Mutating a minibinder against a YdbS-like PH domain-containing protein

The target is a YdbS-like PH domain-containing protein from Eubacteriales.

Target sequence: MIYTEKKRTKLFGLPLTFTSYTISDEKITITSGFLNITVDDAYMYKVQDVKLTKSFWERFYGLGSLTCYTGDTTHPELRILHIKKASEIKEFLLTASEEARRKRRALHTMEI

Starting binder: QLLLIILIILHIMEIINDEQIAGILEARYAAEAEGLGEEEREKREEEIRQIRRNAEETIEEDRRIIEALIKLLQ

Here is the predicted structure of the unmutated complex.
Amino acid sequence: MIYTEKKRTKLFGLPLTFTSYTISDEKITITSGFLNITVDDAYMYKVQDVKLTKSFWERFYGLGSLTCYTGDTTHPELRILHIKKASEIKEFLLTASEEARRKRRALHTMEI
Amino acid sequence: QLLLIILIILHIMEIINDEQIAGILEARYAAEAEGLGEEEREKREEEIRQIRRNAEETIEEDRRIIEALIKLLQ
């Protein structure tokens, strides 16, 4: 299962930021920019906790924001801002991160 | 209505951006599949199909917004 959500603006919740989030069971990919596109990845096994916030304007447009807390020096805190389906994606992140950590631990055990 | 025309142009740019992002992600997932076994390759191929489906849904949303904005210009 792969989610793709756009960061939305306060202007009627329109997807005009040129920033998108692609969320899979293995990683979170942030793509940003127009013409000069930047792609950033954060691995799911590094996500330890997820916080959902909904401001008044976000609730009005059916949006939410997620904060993923990691123990990584590259992305210690990853924010997924102003997206649709924030509650569903939060549950997916919690499940996928735990599964990814379990698989990483199992692989290490098999090597021993 | 200048504002409406600007919004239409911005959404057209967003469609171009959507296609660019989809192409980049499809290529990255395809490259990752090259070193995998058959079962893992099949999972990666399904992920590529999902990326394209998601892009098509996003582009369709932008198109509907453009159509609505054009109607507001009547």
């Amino acid at each position: 299962m792969i989610y793709t959500e756009k960061k939305r603006t306060k202007l009627f919740g329109l997807p005009l930021t040129f920033t998108s989030y692609t969320i899979s069971d293995e990683k979170i990919t942030i793509t940003s920019g127009f013409l000069n596109i930047t792609v950033d990845d954060a691995y799911m096994y590094k996500v330890q906790d997820v916080k959902l916030t909904k401001s008044f304007w976000e609730r009005f447009y059916g949006l939410g924001s997620l904060t993923c807390y990691t123990g990584d020096t590259t992305h210690p805190e990853l924010r997924i801002l102003h997206i649709k389906k924030a509650s569903e994606i939060k549950e997916f992140l919690l499940t996928a991160s735990e599964e990814a950590r379990r698989k990483r631990r199992a692989l290490h055990t098999m090597e021993i | 209505q200048l504002l409406l025309i600007i919004l239409i142009i911005l959404h057209i740019m967003e469609i171009i951006n959507d296609e660019q992002i989809a192409g980049i992600l499809e290529a990255r997932y395809a490259a990752e599949a090259e070193g995998l076994g058959e079962e893992e390759r099949e999972k990666r191929e399904e992920e590529i199909r999902q990326i394209r489906r998601n892009a098509e849904e996003t582009i369709e949303e932008d198109r509907r917004i453009i159509e609505a904005l054009i109607k507001l210009l009547q």

All structures and outcomes here are computed predictions, untested by experiment.

1. Gln50Asn shortens a side chain on the binder's second helix that rests against target Ile2. Predicted binding deteriorates versus the starting design, which stays the baseline. The variant cannot be placed on the target with confidence, so lost reach toward Ile2 is only a guess at the cause.

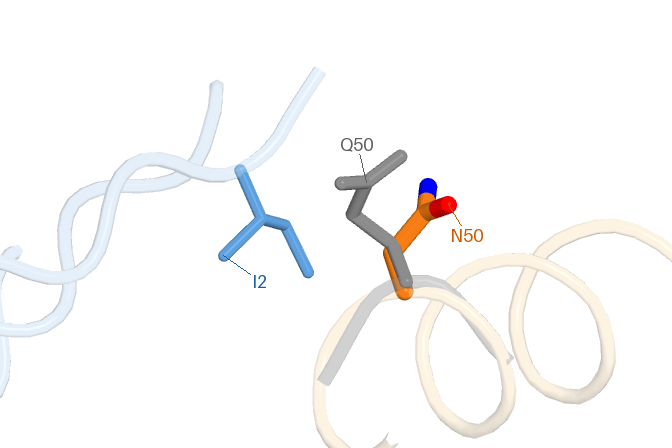
Gln50Asn beside target Ile2, with the old side chain gray, the new one orange and target residues blue. These views use one predicted model apiece and draw its polar contacts as dashes; some don't hold up in repeat predictions, and the text doesn't count them.

2. Glu14Asn, on the first helix, replaces an acid that forms a salt bridge with target Lys6 and touches target Pro15 and Phe18. Owing to this mutation, the modelled complex strengthens, giving a new baseline. Asn14 hydrogen-bonds to Lys6 and the Pro15 backbone, so a short amide may fit here better than a longer, charged group.

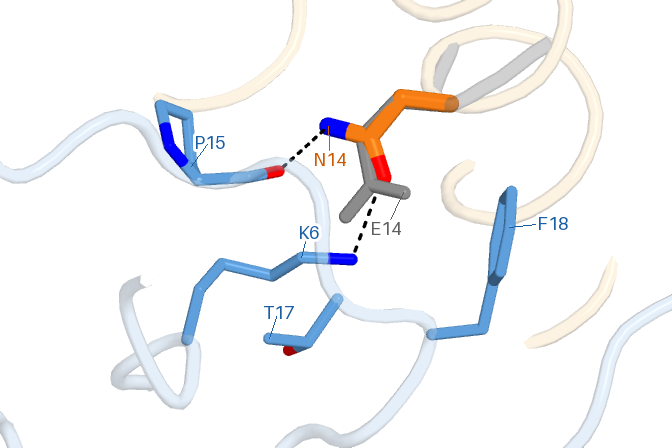
Glu14Asn with target Lys6, Pro15, Thr17 and Phe18.

3. Ile51Leu moves the branch point of a second-helix residue lying against target Ile2. Once it is made, the binder is expected to grip about as tightly as the baseline, which is retained. Leucine makes the same contact, suggesting that either hydrophobic shape serves.

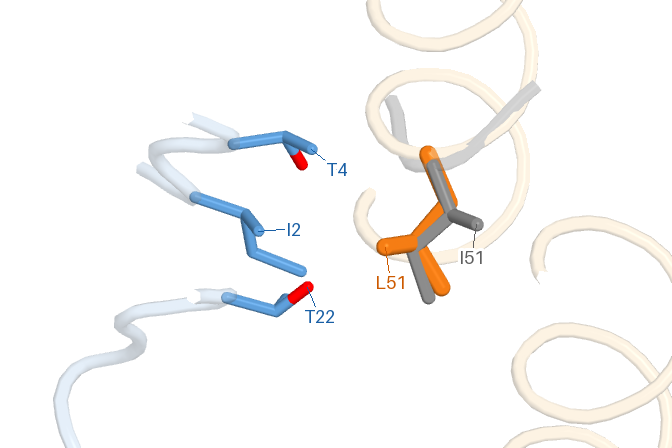
Ile51Leu with target Ile2, Thr4 and Thr22.

4. Thr58Val and Asp62His change the second helix, where threonine leans on target Lys6 and aspartate grazes target Pro15. The predicted effect on binding is favorable, and both are kept. Val58 stays on Lys6, His62 settles against Pro15, and binder Asn14 shifts its backbone hydrogen bond to target Leu16. Ring packing on proline may help, though neither mutation is tested alone.

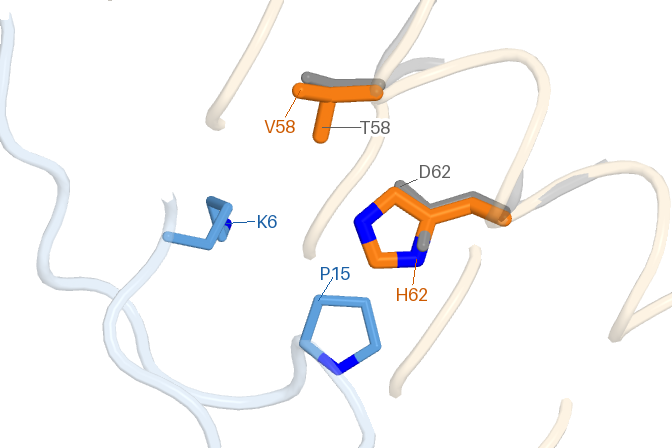
Thr58Val and Asp62His with target Lys6 and Pro15.

5. Glu47Arg reverses the charge of a second-helix residue that touches target Ile2 and sits near the likewise negative target Asp25. This binder is predicted to underperform the baseline and is dropped. Arg47 forms salt bridges with target Asp25 and Glu26, but binder Lys43 loses its own to them, so arginine probably just displaces an existing partner.

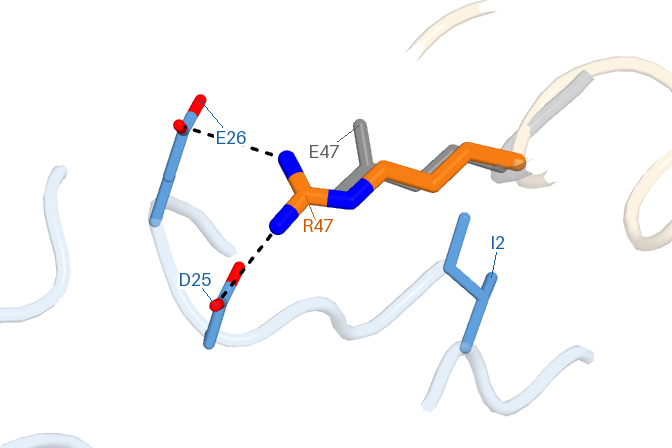
Glu47Arg with target Ile2, Asp25 and Glu26.

6. His11Asn, replacing a first-helix contact with target Leu16, now accompanies Glu47Arg beside target Ile2. The prediction places the pair above the baseline, and both carry forward. Arg47 again displaces binder Lys43, while Asn11 only brushes Leu16. Binder Leu7 gains target Leu11, and binder Ile65 gains target Leu14 and Pro15. Since Glu47Arg alone fares worse, His11Asn appears responsible, perhaps by letting this end sit closer.

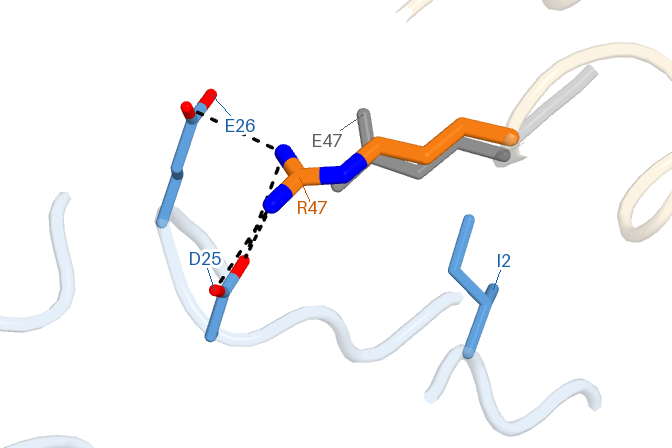
Glu47Arg in the double mutant, with target Ile2, Asp25 and Glu26.

7. Met13Ile and Ile21Asn alter the first helix, where methionine lies on target Phe18 and Phe34 and isoleucine on target Thr31. Predicted binding holds steady, and the baseline stands. Both replacements keep those partners. New hydrogen bonds from binder His62 may offset binder Gln20 leaving target Ile37.

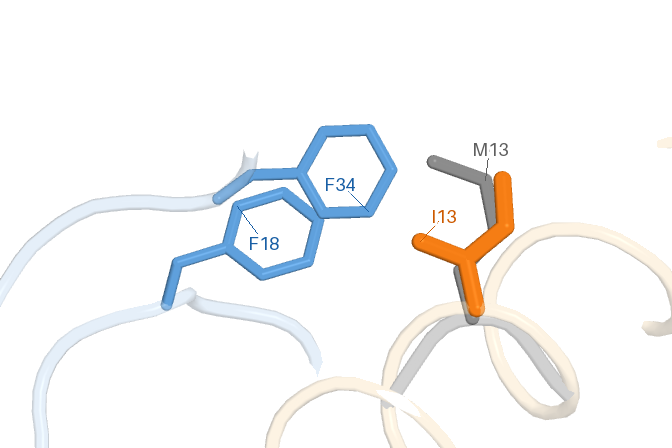
Met13Ile with target Phe18 and Phe34.

8. Glu61Arg replaces a second-helix acid that pairs with target Arg8 and touches target Pro15. With this mutation the modelled complex weakens, so Glu61 stays. Arg61 puts a positive charge beside Arg8, and turning attraction into repulsion is the likely cost.

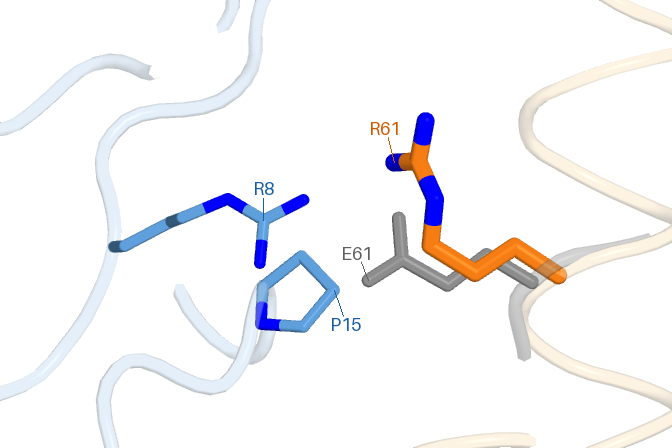
Glu61Arg with target Arg8 and Pro15.

9. Tyr29Phe and Glu32Val remove polar groups from the first helix. The tyrosine skims target Ile2, Ser24 and Lys27, while the glutamate pairs with Lys27 near target Glu26. Once both are made, the binder is expected to grip far more loosely, and neither is kept. No reliable bound arrangement emerges, so the missing salt bridge is only a suspect.

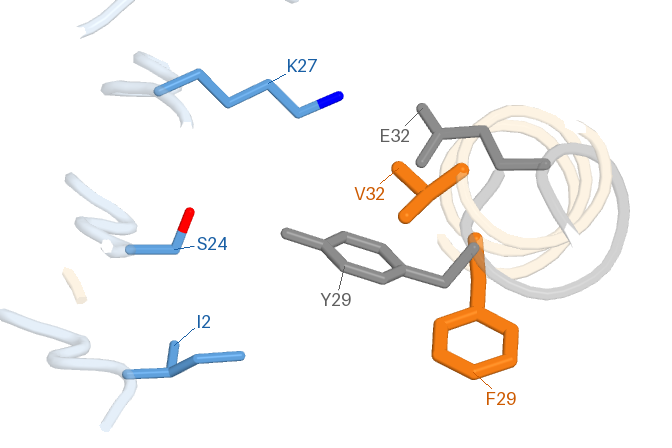
Tyr29Phe and Glu32Val overlaid on the baseline's pose, with target Ile2, Ser24 and Lys27.

10. Ile16Phe, Ile24Tyr and Asn54Leu span both helices. The isoleucines touch target Phe34 and Ile37 respectively, and the second-helix asparagine hydrogen-bonds to target Thr4 and the target Ile2 backbone. The predicted effect is detrimental, and the set is discarded. Phe16 keeps its partner, Tyr24 moves to target Val39, and Leu54 packs without hydrogen bonding. Binder Asn17 also loses its bond to the target Gly33 backbone, so lost polar contacts plausibly contribute.

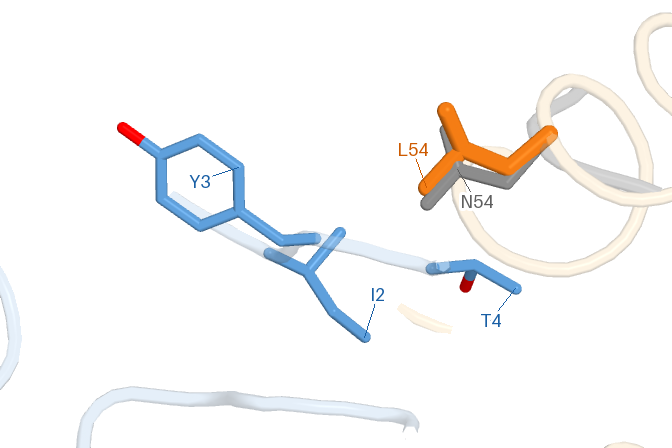
Asn54Leu with target Ile2, Tyr3 and Thr4.

11. Arg47Gln neutralizes the residue that touches target Ile2 and bridges to target Asp25 and Glu26. This binder is predicted to outbind the baseline and replaces it. Gln47 stays on Ile2, and binder Lys43 recovers its salt bridges. The acidic loop seems better served by that lysine without a competing arginine.

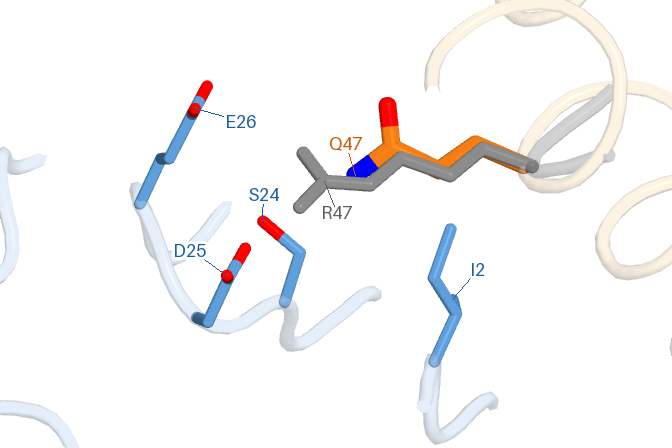
Arg47Gln with target Ile2, Ser24, Asp25 and Glu26.

12. Leu7Arg and Tyr29Phe change first-helix residues resting on target Leu11 and Lys27 respectively. The computed result falls below the baseline, which stands. Arg7 hardly reaches Leu11, Phe29 shifts to target Ile2, and binder Ile65 leaves target Pro15. A charge probably suits that hydrophobic loop poorly, but Tyr29Phe may share the blame.

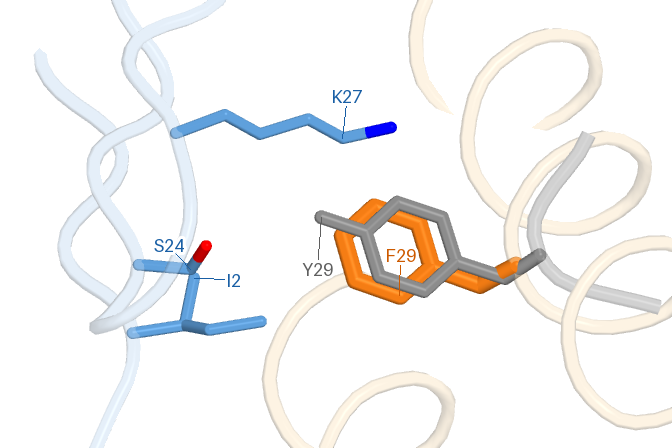
Tyr29Phe with target Ile2, Ser24 and Lys27.

13. Asn14Arg and Ile24Met lengthen first-helix side chains. The asparagine bonds to target Lys6 and touches target Leu16 and Phe18, while the isoleucine meets target Ile37. Predicted binding deteriorates sharply, and both are dropped. Arg14 bonds to the Leu16 backbone but loses Lys6, and Met24 moves to target Val39. A bulky cation near lysine and lost packing on Ile37 could each hurt.

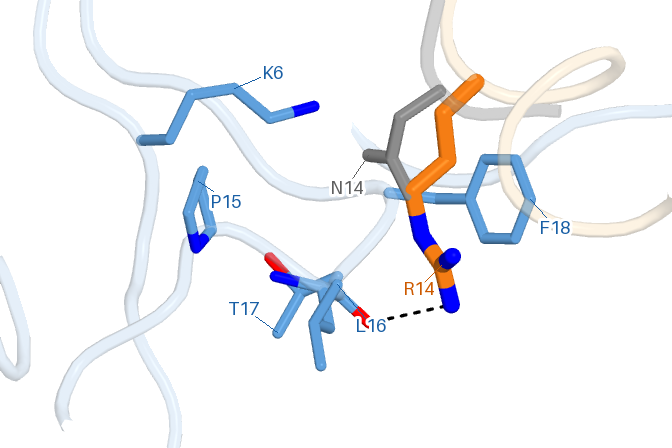
Asn14Arg with target Lys6, Pro15, Leu16, Thr17 and Phe18.

14. Leu10Ile and Asn11Gly change first-helix residues that graze target Leu16, while Glu46Arg changes a second-helix residue with no consistent target partner. Together they strengthen the modelled complex and join the baseline. Their own contacts stay marginal or absent, though binder His62 gains a hydrogen bond to the target Pro15 backbone. The direct contacts do not explain this gain.

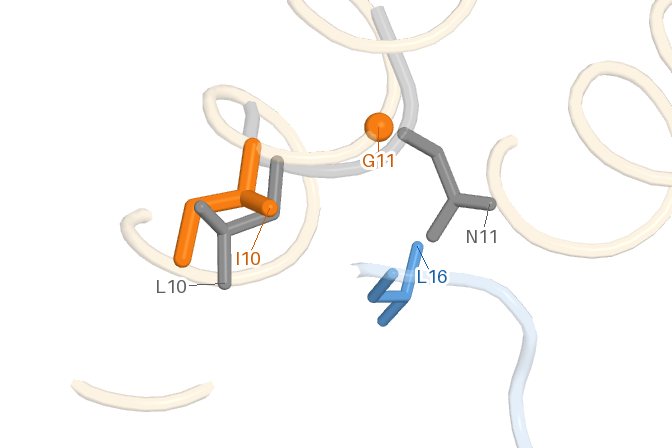
Leu10Ile and Asn11Gly with target Leu16.

15. Ile16Leu and Asn54Ser alter, respectively, the contact with target Phe34 and the hydrogen bonds to target Ile2 and Thr4. With both made, the binder is expected to hold far more loosely, so the baseline remains. Leu16 comes away from the target, and Ser54 touches Thr4 without bonding. Serine may be too short, though either loss could matter.

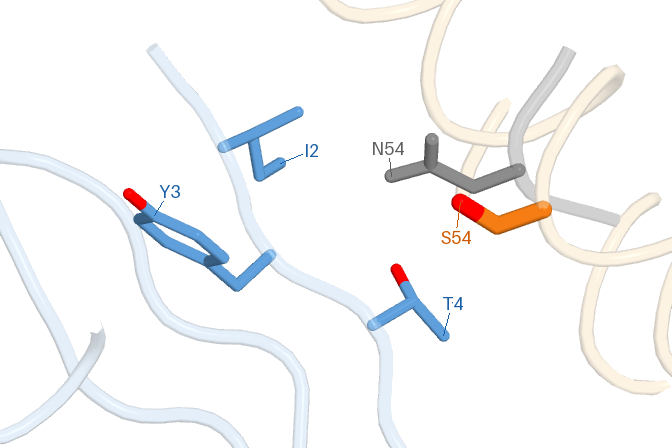
Asn54Ser with target Ile2, Tyr3 and Thr4.

16. Glu32Pro replaces the acid paired with target Lys27, and Asn54Gln extends the amide bonded to target Ile2 and Thr4. The predicted effect is strongly detrimental, and neither is adopted. Gln54 still bonds to those residues, while Pro32 has no lasting contact. The lost salt bridge and proline's tendency to disrupt helices are plausible causes, although glutamine is not cleared.

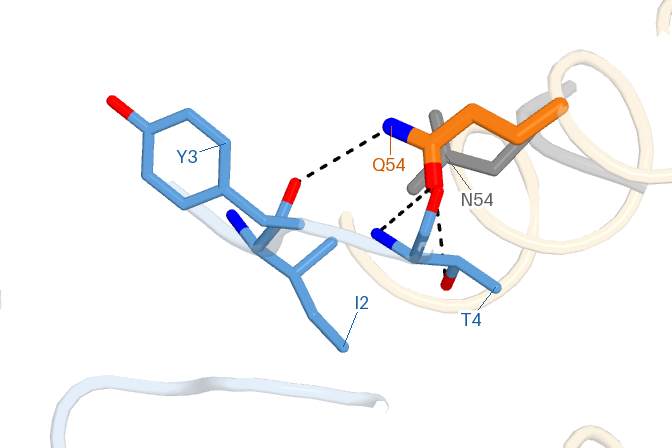
Asn54Gln with target Ile2, Tyr3 and Thr4.

17. Gln47Glu and Val58Thr restore starting residues at positions touching target Ile2 and Lys6 respectively. This binder is predicted to match the baseline, which is retained. Both contacts persist, Glu47 sits near the negative target Asp25, and binder Asn17 gains a bond to Lys6. Unless their effects cancel, both swaps seem tolerated, hinting that His62 matters more in trial 4.

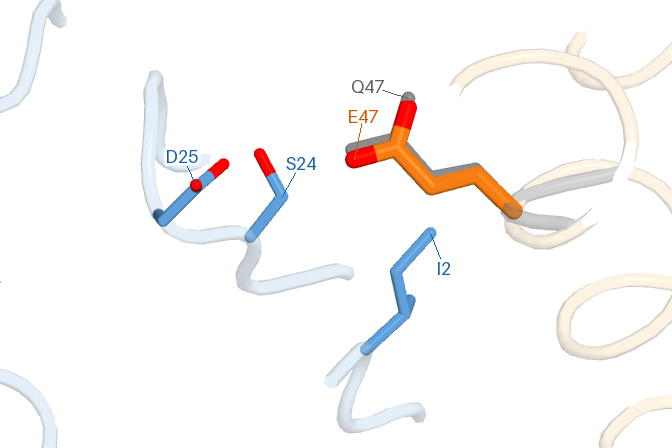
Gln47Glu with target Ile2, Ser24 and Asp25.

18. Met13Glu, Gln20Ile and Asn54Arg replace the methionine on target Phe18 and Phe34, the glutamine on target Ile37, and the asparagine bonded to target Ile2 and Thr4. The prediction puts them far below the baseline, and all are dropped. Glu13 holds a charge against the aromatic rings, and Ile20 scarcely meets Ile37. Arg54 pairs with target Glu5 but loses Ile2 and approaches the positive target Arg8. Any of these could contribute.

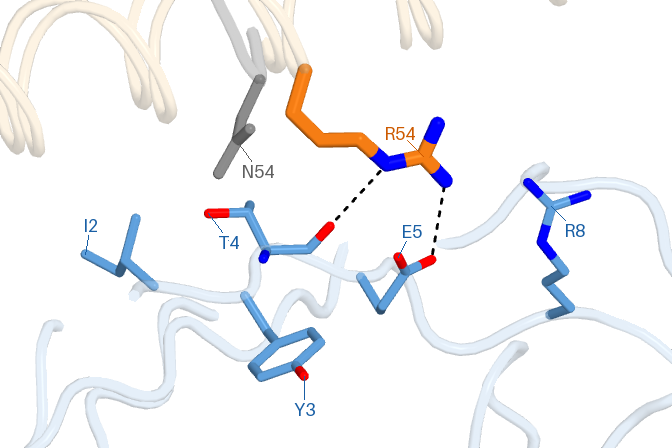
Asn54Arg with target Ile2, Tyr3, Thr4, Glu5 and Arg8.

19. Asn14Glu, Ile21Thr and His62Asp change residues that respectively bond to target Lys6, touch target Thr31, and both touch and bond to target Pro15. Predicted binding deteriorates, leaving the baseline unchanged. Glu14 forms a salt bridge with Lys6, Thr21 keeps its partner, and Asp62 largely lets go of Pro15. Undoing changes from trials 2 and 4 probably accounts for this, though Ile21Thr is not separated out.

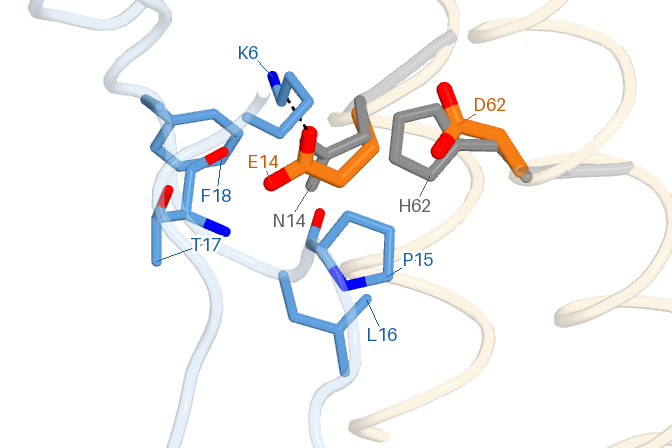
Asn14Glu and His62Asp with target Lys6, Pro15, Leu16, Thr17 and Phe18.

The best design comes from trial 14 and is predicted to bind far better than the start, with a confidently modelled interface. Relative to the start, it carries Leu10Ile, His11Gly, Glu14Asn, Glu46Arg, Glu47Gln, Thr58Val and Asp62His.

Final binder: QLLLIILIIIGIMNIINDEQIAGILEARYAAEAEGLGEEEREKRERQIRQIRRNAEEVIEEHRRIIEALIKLLQ

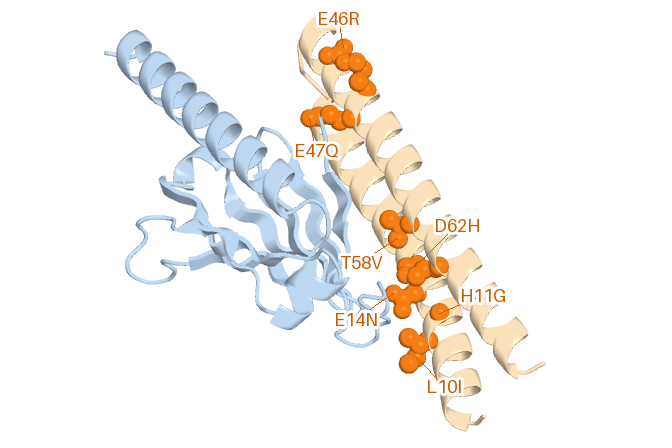
The whole final complex, with the target pale blue, the binder pale orange and side chains that differ from the start as orange spheres.

Around the target's hydrophobic loops, the predictions favor nonpolar side chains: binder Leu7 on target Leu11, Met13 on target Phe18 and Phe34, Ile16 on target Phe34, Ile24 on target Ile37, and Ile65 on target Leu14 and Pro15. Nearby, they favor a short amide at binder position 14, a small residue at 11 and probably histidine at 62. At target Ile2 and Thr4, they favor binder Gln50, isoleucine or leucine at 51, and the hydrogen-bonding Asn54. Every variant replacing that asparagine fares worse, though each carries other mutations too.

The favored designs also match the target's charges, with binder Asp18 at target Lys6, Arg28 at target Asp41, Glu32 at target Lys27, Glu61 at target Arg8, and Lys43 and Arg44 at the target's Asp25–Glu26 loop. The clearest things to avoid in the binder are arginine at 47 or 61 and asparagine at 50. Combined mutations also argue, less directly, against charges at 7 or 13, arginine at 14, and valine or proline at 32.